Student: The target is arsenate reductase from Rhodobacterales: MAVNALTLWHNPRCSKSREMLALLEAEGHAPKLRLYLKEPPERAELSDLIALLGLTPRSFIRKSDPAFKAAGLAPDLTDEAALDAMLAEPRLIQRPVVVWNNTARIGRPPAPLAELFD

The starting design is an antibody Fv: VH: EVQLQQSGAEVVRSGASVKLSCTASGFTLNRLLVHWVKQRPEKGLEWIGWILMSGVGRYVPKFQGKATMTADTSSNTAYLQLSSLTSEDTAVYYCNAYRYRKKSAIDYWGQGTLVTVSA VL: DIVMTQSQKFMSTSVGDRVSITCKASQNVKSFLAWYQQKPGQSPKLMIYSASRRYTGVPDRFTGSGSGTDFTLTISNMQSEDLADYFCQQLESDYSTFGAGTKLELK

Computed backbone of the complex, before any changes:
Amino acid sequence: MAVNALTLWHNPRCSKSREMLALLEAEGHAPKLRLYLKEPPERAELSDLIALLGLTPRSFIRKSDPAFKAAGLAPDLTDEAALDAMLAEPRLIQRPVVVWNNTARIGRPPAPLAELFD
Amino acid sequence: EVQLQQSGAEVVRSGASVKLSCTASGFTLNRLLVHWVKQRPEKGLEWIGWILMSGVGRYVPKFQGKATMTADTSSNTAYLQLSSLTSEDTAVYYCNAYRYRKKSAIDYWGQGTLVTVSA
Amino acid sequence: DIVMTQSQKFMSTSVGDRVSITCKASQNVKSFLAWYQQKPGQSPKLMIYSASRRYTGVPDRFTGSGSGTDFTLTISNMQSEDLADYFCQQLESDYSTFGAGTKLELK
């Protein structure tokens, strides 16, 4: 029986994602790694993550990534268009995301841990 | 007693390097971020970066190449090396070990190390 | 970088006064803001973390308030030992930044 569920939406090639993993491990956690580039999420999973963050797809999507511009996306895109874009191109998914007992936070040390743990 | 003890003041010549230390006693630096902070009277406090005892860390871009942070878990010590010193590097350098949570915080500061770069 | 602005560099005050020190962030830092006290020749001491939580041992006369971009440190019933520099620091962004400080002085 899982006592606490900790998942890290992780890109090993992203420095911020690696820093968050290192910090979680230093604090004694062993997060389950969600490697969303290797195994792209289905629509429901991604929608649920964004809702858990309290965000919208258009506020979550990585607009500054070169893939956003390369896909011809407009900054004022609809939520449905943003969700479709991230499902088609997982590089546009914001990372890292720490998920803990049905709460979530876009992770950058130290601020994300201050909001998730006592 | 809980203490972060920093190495003593340094007077070093321009172009040289210096390595500063920050040793914890009464607690372990494991599970804490160790920050390094530069203070000059007219420039205020500048954050250099942080390091975990594992060696993983982050630098502000302007300090990349200037500063190198390392750690030694066996001696409970963090280090800051400054290279290619110029007069702009004359400052007091602090180590700061902290961990903030919703309901509690740990925040310890070393006493500071004055580095003076001579021409 | 997130610029932290403390508009008053110096504030004149008297023992017993209520003093408010402000700090404005150039971007939303939520509640990830700390206040430090620093006396000459000493290292900074944490007073307030998470915008409004007092650190261990900090007297009740210190209160932090605000969120987002506008923050205030208030000292009620100012005491002579409270004469110091006070700095804010944001901890939201990838690279933490400090305000330039506000020095409390006696009138």

How does it sit on the target?

Tutor: Every structure and binding outcome here is predicted, not measured. I mark the antibody's heavy chain HC and its light chain LC, numbering each sequentially.

HC Leu33, Trp50, Leu52 and Val56 cover a patch formed by the target's helical Glu19, Ala22 and Leu23 and its loop residues Pro109 and Pro110. Salt bridges join HC Arg58 to target Glu19, HC Arg101 to target Glu27, and LC Asp94 to target Lys16 and Arg108. HC Lys102 and LC Phe32 lie along the target's C-terminal stretch.

Student: Is the variant with LC E92W and D94E a stronger binder than the start, or a weaker one?

Tutor: A weaker one, by prediction, so the start remains the baseline. LC Glu92 only grazes target Arg108 and Ala111, while LC Asp94 supplies salt bridges. The variant cannot be placed reliably, so its contacts offer no explanation, and neither replacement can be singled out.

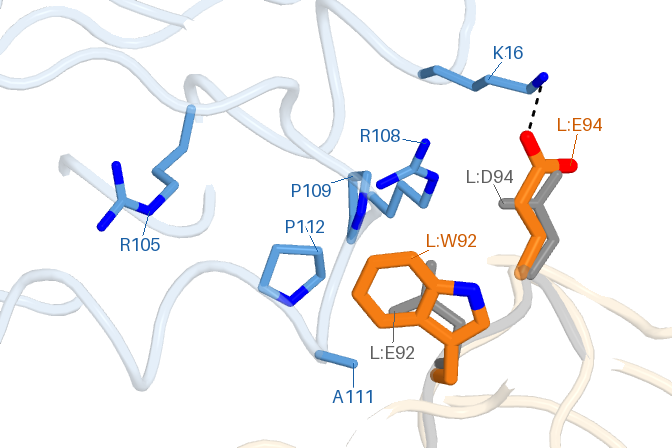
LC E92W and D94E near target Lys16, Arg108 and Ala111, with old side chains gray, new ones orange and target residues blue. These views use one predicted model apiece and draw its polar contacts as dashes; only those that persist from model to model count as bonds in the text.

Student: Give me a call on LC L91M with E92D: keep, cut, or indifferent?

Tutor: Keep; predicted binding improves, and this becomes the baseline. In CDR-L3, Leu91 brushes target Pro110 and Ala111, whereas Met91 brushes only the alanine, and the shorter LC Asp92 has no lasting contact. Elsewhere, HC Lys102 gains a salt bridge to target Asp118, so the pair may act indirectly.

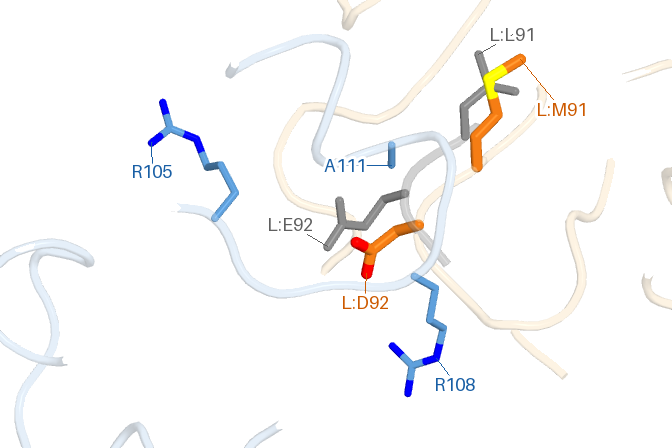
LC L91M and E92D with target Arg105, Arg108 and Ala111.

Student: Does HC S104Y tend to improve or spoil binding?

Tutor: It tends to improve it in the model, and is carried forward. The CDR-H3 serine has no stable contact, while tyrosine just reaches target Asp118. HC Trp47 and Trp50 gain packing on target Pro110 and Pro109 respectively, and HC Tyr98 hydrogen-bonds to that Pro110's backbone, though LC Phe32 leaves target Ala111. The larger ring perhaps helps seat its neighbours.

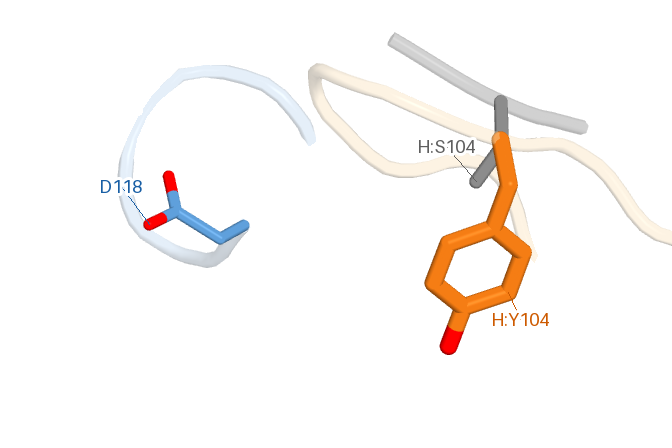
HC S104Y with target Asp118.

Student: Which describes HC Y100I with LC F32E: stronger than the baseline, or weaker?

Tutor: Neither; it is predicted to bind about equally, and the baseline stands. Old and new side chains at both positions rest against target Pro112. LC Glu32 gives up the phenylalanine's contact with target Arg105 and sits near the like-charged target Glu115, with no evident net cost to the pair.

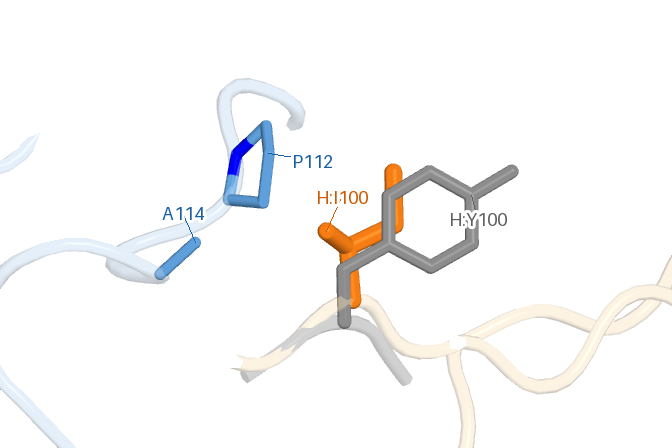
HC Y100I with target Pro112 and Ala114.

Student: Keep, cut, or indifferent on HC W50Y with LC D92H?

Tutor: Cut; computed binding worsens. HC Trp50 spans target Glu19, Pro109 and Pro110. Tyrosine hydrogen-bonds to that glutamate and touches target Leu23, but leaves both prolines. HC Trp47 also loses target Pro110, and HC Arg31 and Arg58 lose hydrogen bonds to the target backbone. The broader indole may suit this patch better, but LC His92 also drops the aspartate's charge and faint contacts, so the cause is unresolved.

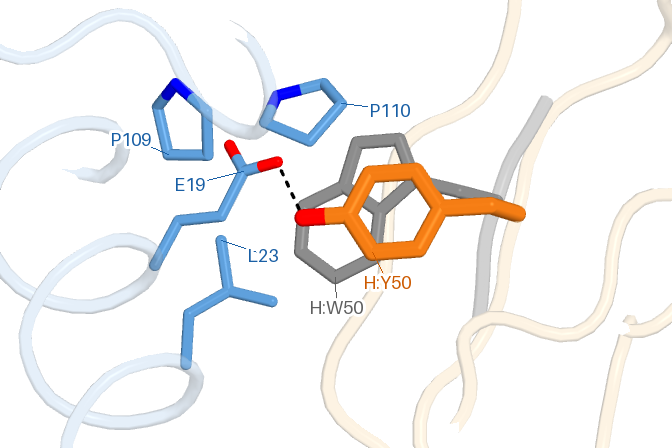
HC W50Y with target Glu19, Leu23, Pro109 and Pro110.

Student: Would HC R58S improve binding or spoil it?

Tutor: It seems to do neither in the prediction, so the baseline keeps arginine. That side chain forms a salt bridge with target Glu19 and a hydrogen bond to the backbone of target Pro109; serine merely skims target Lys16 and Glu19. HC Lys102 also loses its backbone bond to target Ala114. New packing of HC Trp50 against target Leu23 may compensate.

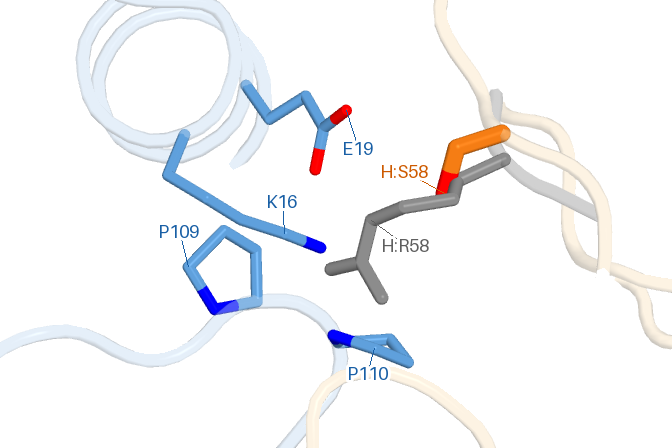
HC R58S with target Lys16, Glu19 and Pro109.

Student: Do LC F32Y and D92K make a stronger binder or a weaker one?

Tutor: A weaker one, as modelled, so both are dropped. LC Phe32 lies against target Arg105 and Pro112; tyrosine instead meets target Ala111 and hydrogen-bonds to Glu115. LC Lys92 finds no steady partner, and the heavy-chain contacts with target Pro109 and Pro110 that came with HC S104Y disappear. Reversing a charge near target Arg108 could contribute, though this variant does not isolate it.

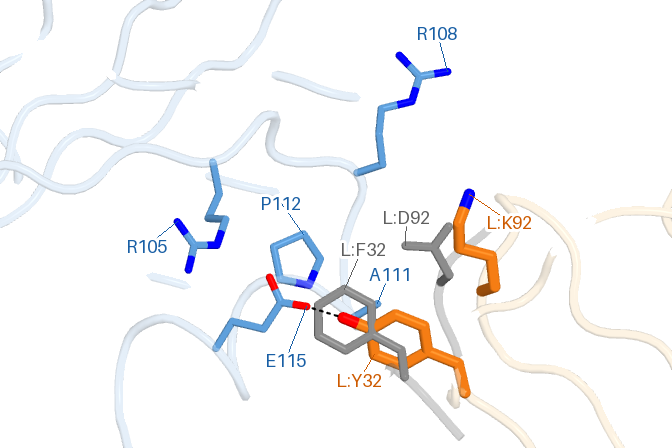
LC F32Y and D92K with target Arg105, Arg108, Pro112 and Glu115.

Student: What is the call on HC R99V with Y100F?

Tutor: Cut; predicted binding is far worse. HC Arg99 lightly touches target Glu27, and valine loses that contact. At HC position 100, tyrosine's packing against target Pro112 gives way to glancing contacts with Leu113 and Ala114. HC Trp47 and Tyr98 both let go of target Pro110. Either replacement might be unsettling CDR-H3.

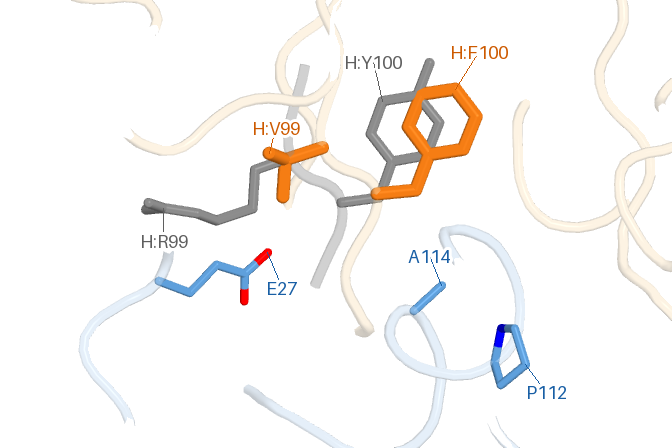
HC R99V and Y100F with target Glu27, Pro112 and Ala114.

Student: Does LC D92Q alone tend to help or harm?

Tutor: It tends to harm predicted binding, so aspartate stays. Glutamine loses the marginal contacts with target Arg108 and Ala111. Since the histidine and lysine variants also fare worse, I infer that a negative charge suits this arginine-bearing part of the target, even without close contact.

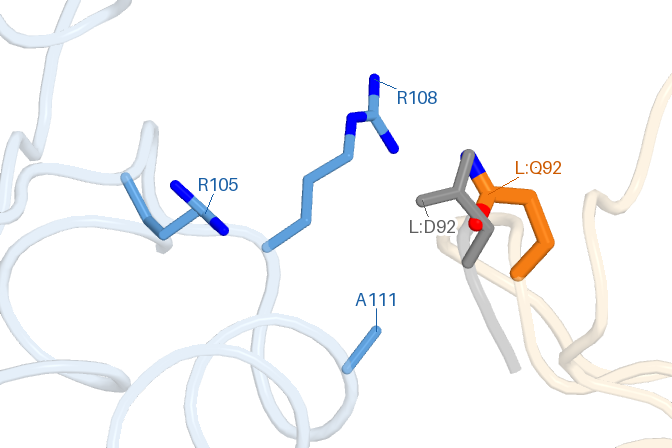
LC D92Q with target Arg105, Arg108 and Ala111.

Student: Is the HC Y104L variant stronger or weaker than the baseline?

Tutor: Weaker, by prediction, and tyrosine is retained. Leucine loses the light touch on target Asp118. HC Lys102 gains a backbone hydrogen bond to that aspartate but loses its bond to target Ala114 and its packing on Glu115, while HC Trp50 leaves target Pro109. With serine also inferior, the tyrosine may support the loop in a way that hydrophobicity alone cannot.

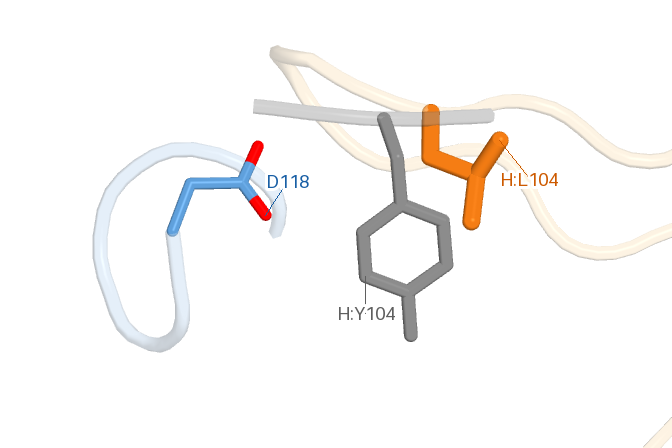
HC Y104L with target Asp118.

Student: HC L33P with Y100F: keep, cut, or indifferent?

Tutor: Keep; modelled binding improves, and both join the baseline. In CDR-H1, proline retains leucine's contact with target Leu23 but not Pro110. HC Phe100 sits on target Pro112 as tyrosine does. HC Trp50, Tyr98 and Lys103 gain packing on target Leu23, Pro112 and Asp118 respectively, although the first two lose their contacts with target Pro109 and the Pro110 backbone. The credit cannot be divided, but phenylalanine is tolerated here, which casts suspicion on HC R99V in the earlier pair.

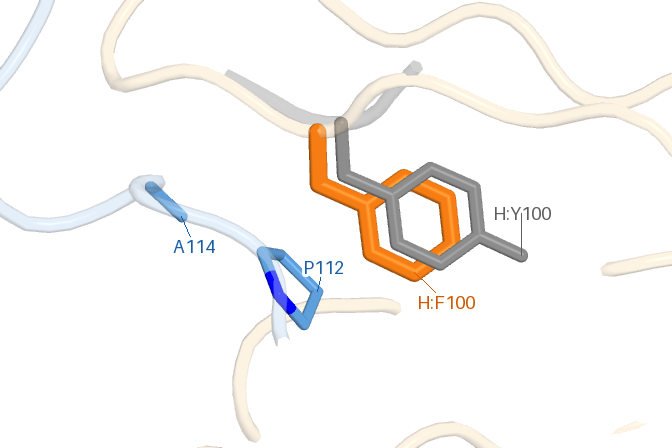
HC Y100F with target Pro112 and Ala114.

Student: On this baseline, does HC R58S improve or spoil binding?

Tutor: It is expected to improve it, and is adopted. Again the arginine's salt bridge to target Glu19 and hydrogen bond to Pro109 give way to faint contacts. HC Lys102 loses packing on target Asp118, but LC Lys30 is no longer close to target Arg108, possibly easing repulsion. The contacts explain this only partly; a replacement's effect can depend on its background.

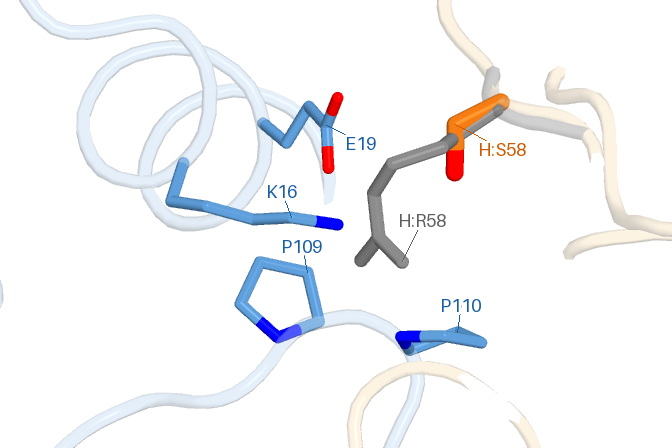
HC R58S with target Lys16, Glu19, Pro109 and Pro110.

Student: Stronger or weaker with HC R99N?

Tutor: Far weaker in the prediction, so arginine stays. In this baseline HC Arg99 lies against target Glu27 and forms a salt bridge with it. The short, neutral asparagine holds no contact, and the antibody shifts: HC Tyr98 and Phe100 lose target Pro112, and HC Arg101 loses target Phe117. Together with the valine variant, this suggests that the arginine anchors CDR-H3.

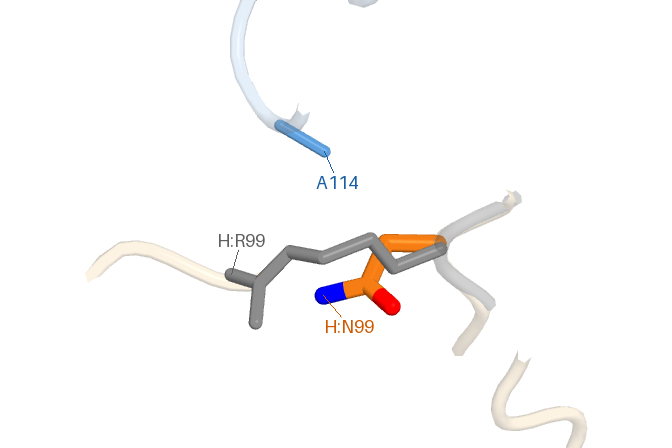
HC R99N with target Ala114, the old binder laid onto the new pose.

Student: What is your call on HC L52I?

Tutor: Cut; computed binding worsens. In CDR-H2, leucine covers Ala22, Leu23 and Ala26 on the target helix, while isoleucine reaches only Ala22. HC Trp50 regains target Pro109, apparently too little to compensate. Branching closer to the backbone probably fits this helix face less well.

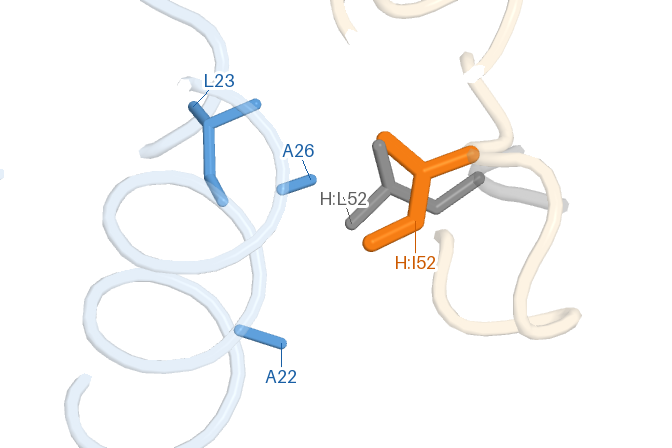
HC L52I with target Ala22, Leu23 and Ala26.

Student: Does LC F32D tend to improve or spoil binding?

Tutor: It tends to improve it, as modelled, and is kept. Phenylalanine lies against target Arg105 and Glu115, whereas aspartate has no persistent contact. Elsewhere, LC Arg53 gains a salt bridge to target Glu115, HC Arg101 hydrogen-bonds to the backbone of target Pro112, and HC Lys102 packs against target Asp118, though LC Asp92 loses a salt bridge to target Arg105. Removing the ring may let the target's tail settle differently.

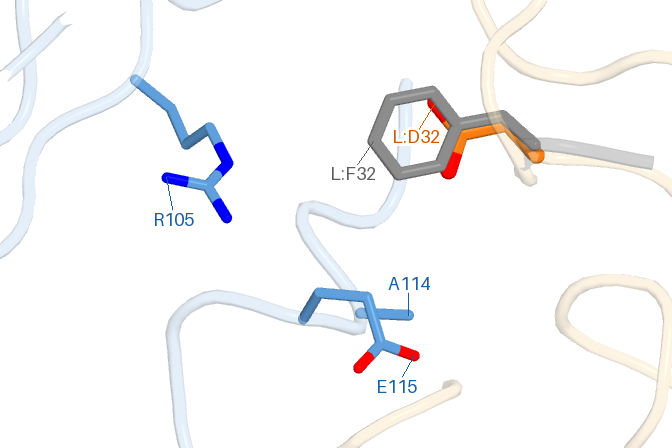
LC F32D with target Arg105, Ala114 and Glu115.

Student: Which design is best overall?

Tutor: The one carrying HC L33P, R58S, Y100F and S104Y with LC F32D, L91M and E92D. It is predicted to bind far better than the start, with a confidently modelled interface: VH: EVQLQQSGAEVVRSGASVKLSCTASGFTLNRLPVHWVKQRPEKGLEWIGWILMSGVGSYVPKFQGKATMTADTSSNTAYLQLSSLTSEDTAVYYCNAYRFRKKYAIDYWGQGTLVTVSA VL: DIVMTQSQKFMSTSVGDRVSITCKASQNVKSDLAWYQQKPGQSPKLMIYSASRRYTGVPDRFTGSGSGTDFTLTISNMQSEDLADYFCQQMDSDYSTFGAGTKLELK

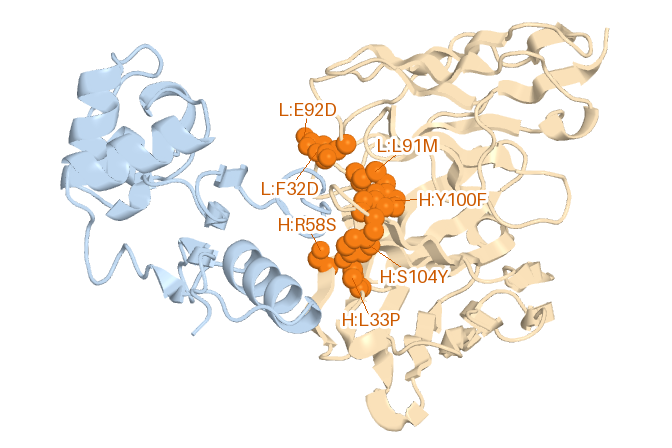
The whole final complex, target pale blue and binder pale orange, with side chains that differ from the start as orange spheres.

Student: So what does this target want from a binder?

Tutor: The predictions favor positive side chains in CDR-H3: HC Arg99 and Arg101 at target Glu27, and HC Lys102 at target Asp118, with its backbone bonded to the target's tail. LC Arg53 and Asp94 add charge pairs with target Glu115 and Lys16.

They also favor fitted hydrophobic packing: HC Leu52 and Pro33 on the target helix, HC Trp47 and Trp50 on target Pro110, and HC Tyr98, HC Phe100 and LC Met91 around target Pro112. At the margins they prefer tyrosine at HC 104, aspartate at LC 32 and 92, and, in the later background, a small serine at HC 58.

Above all, they argue against losing HC Arg99. They also disfavor isoleucine at HC 52, leucine at HC 104 and removing the acid at LC 92. The evidence against HC W50Y and LC D94E is less certain, since each appears only alongside another replacement.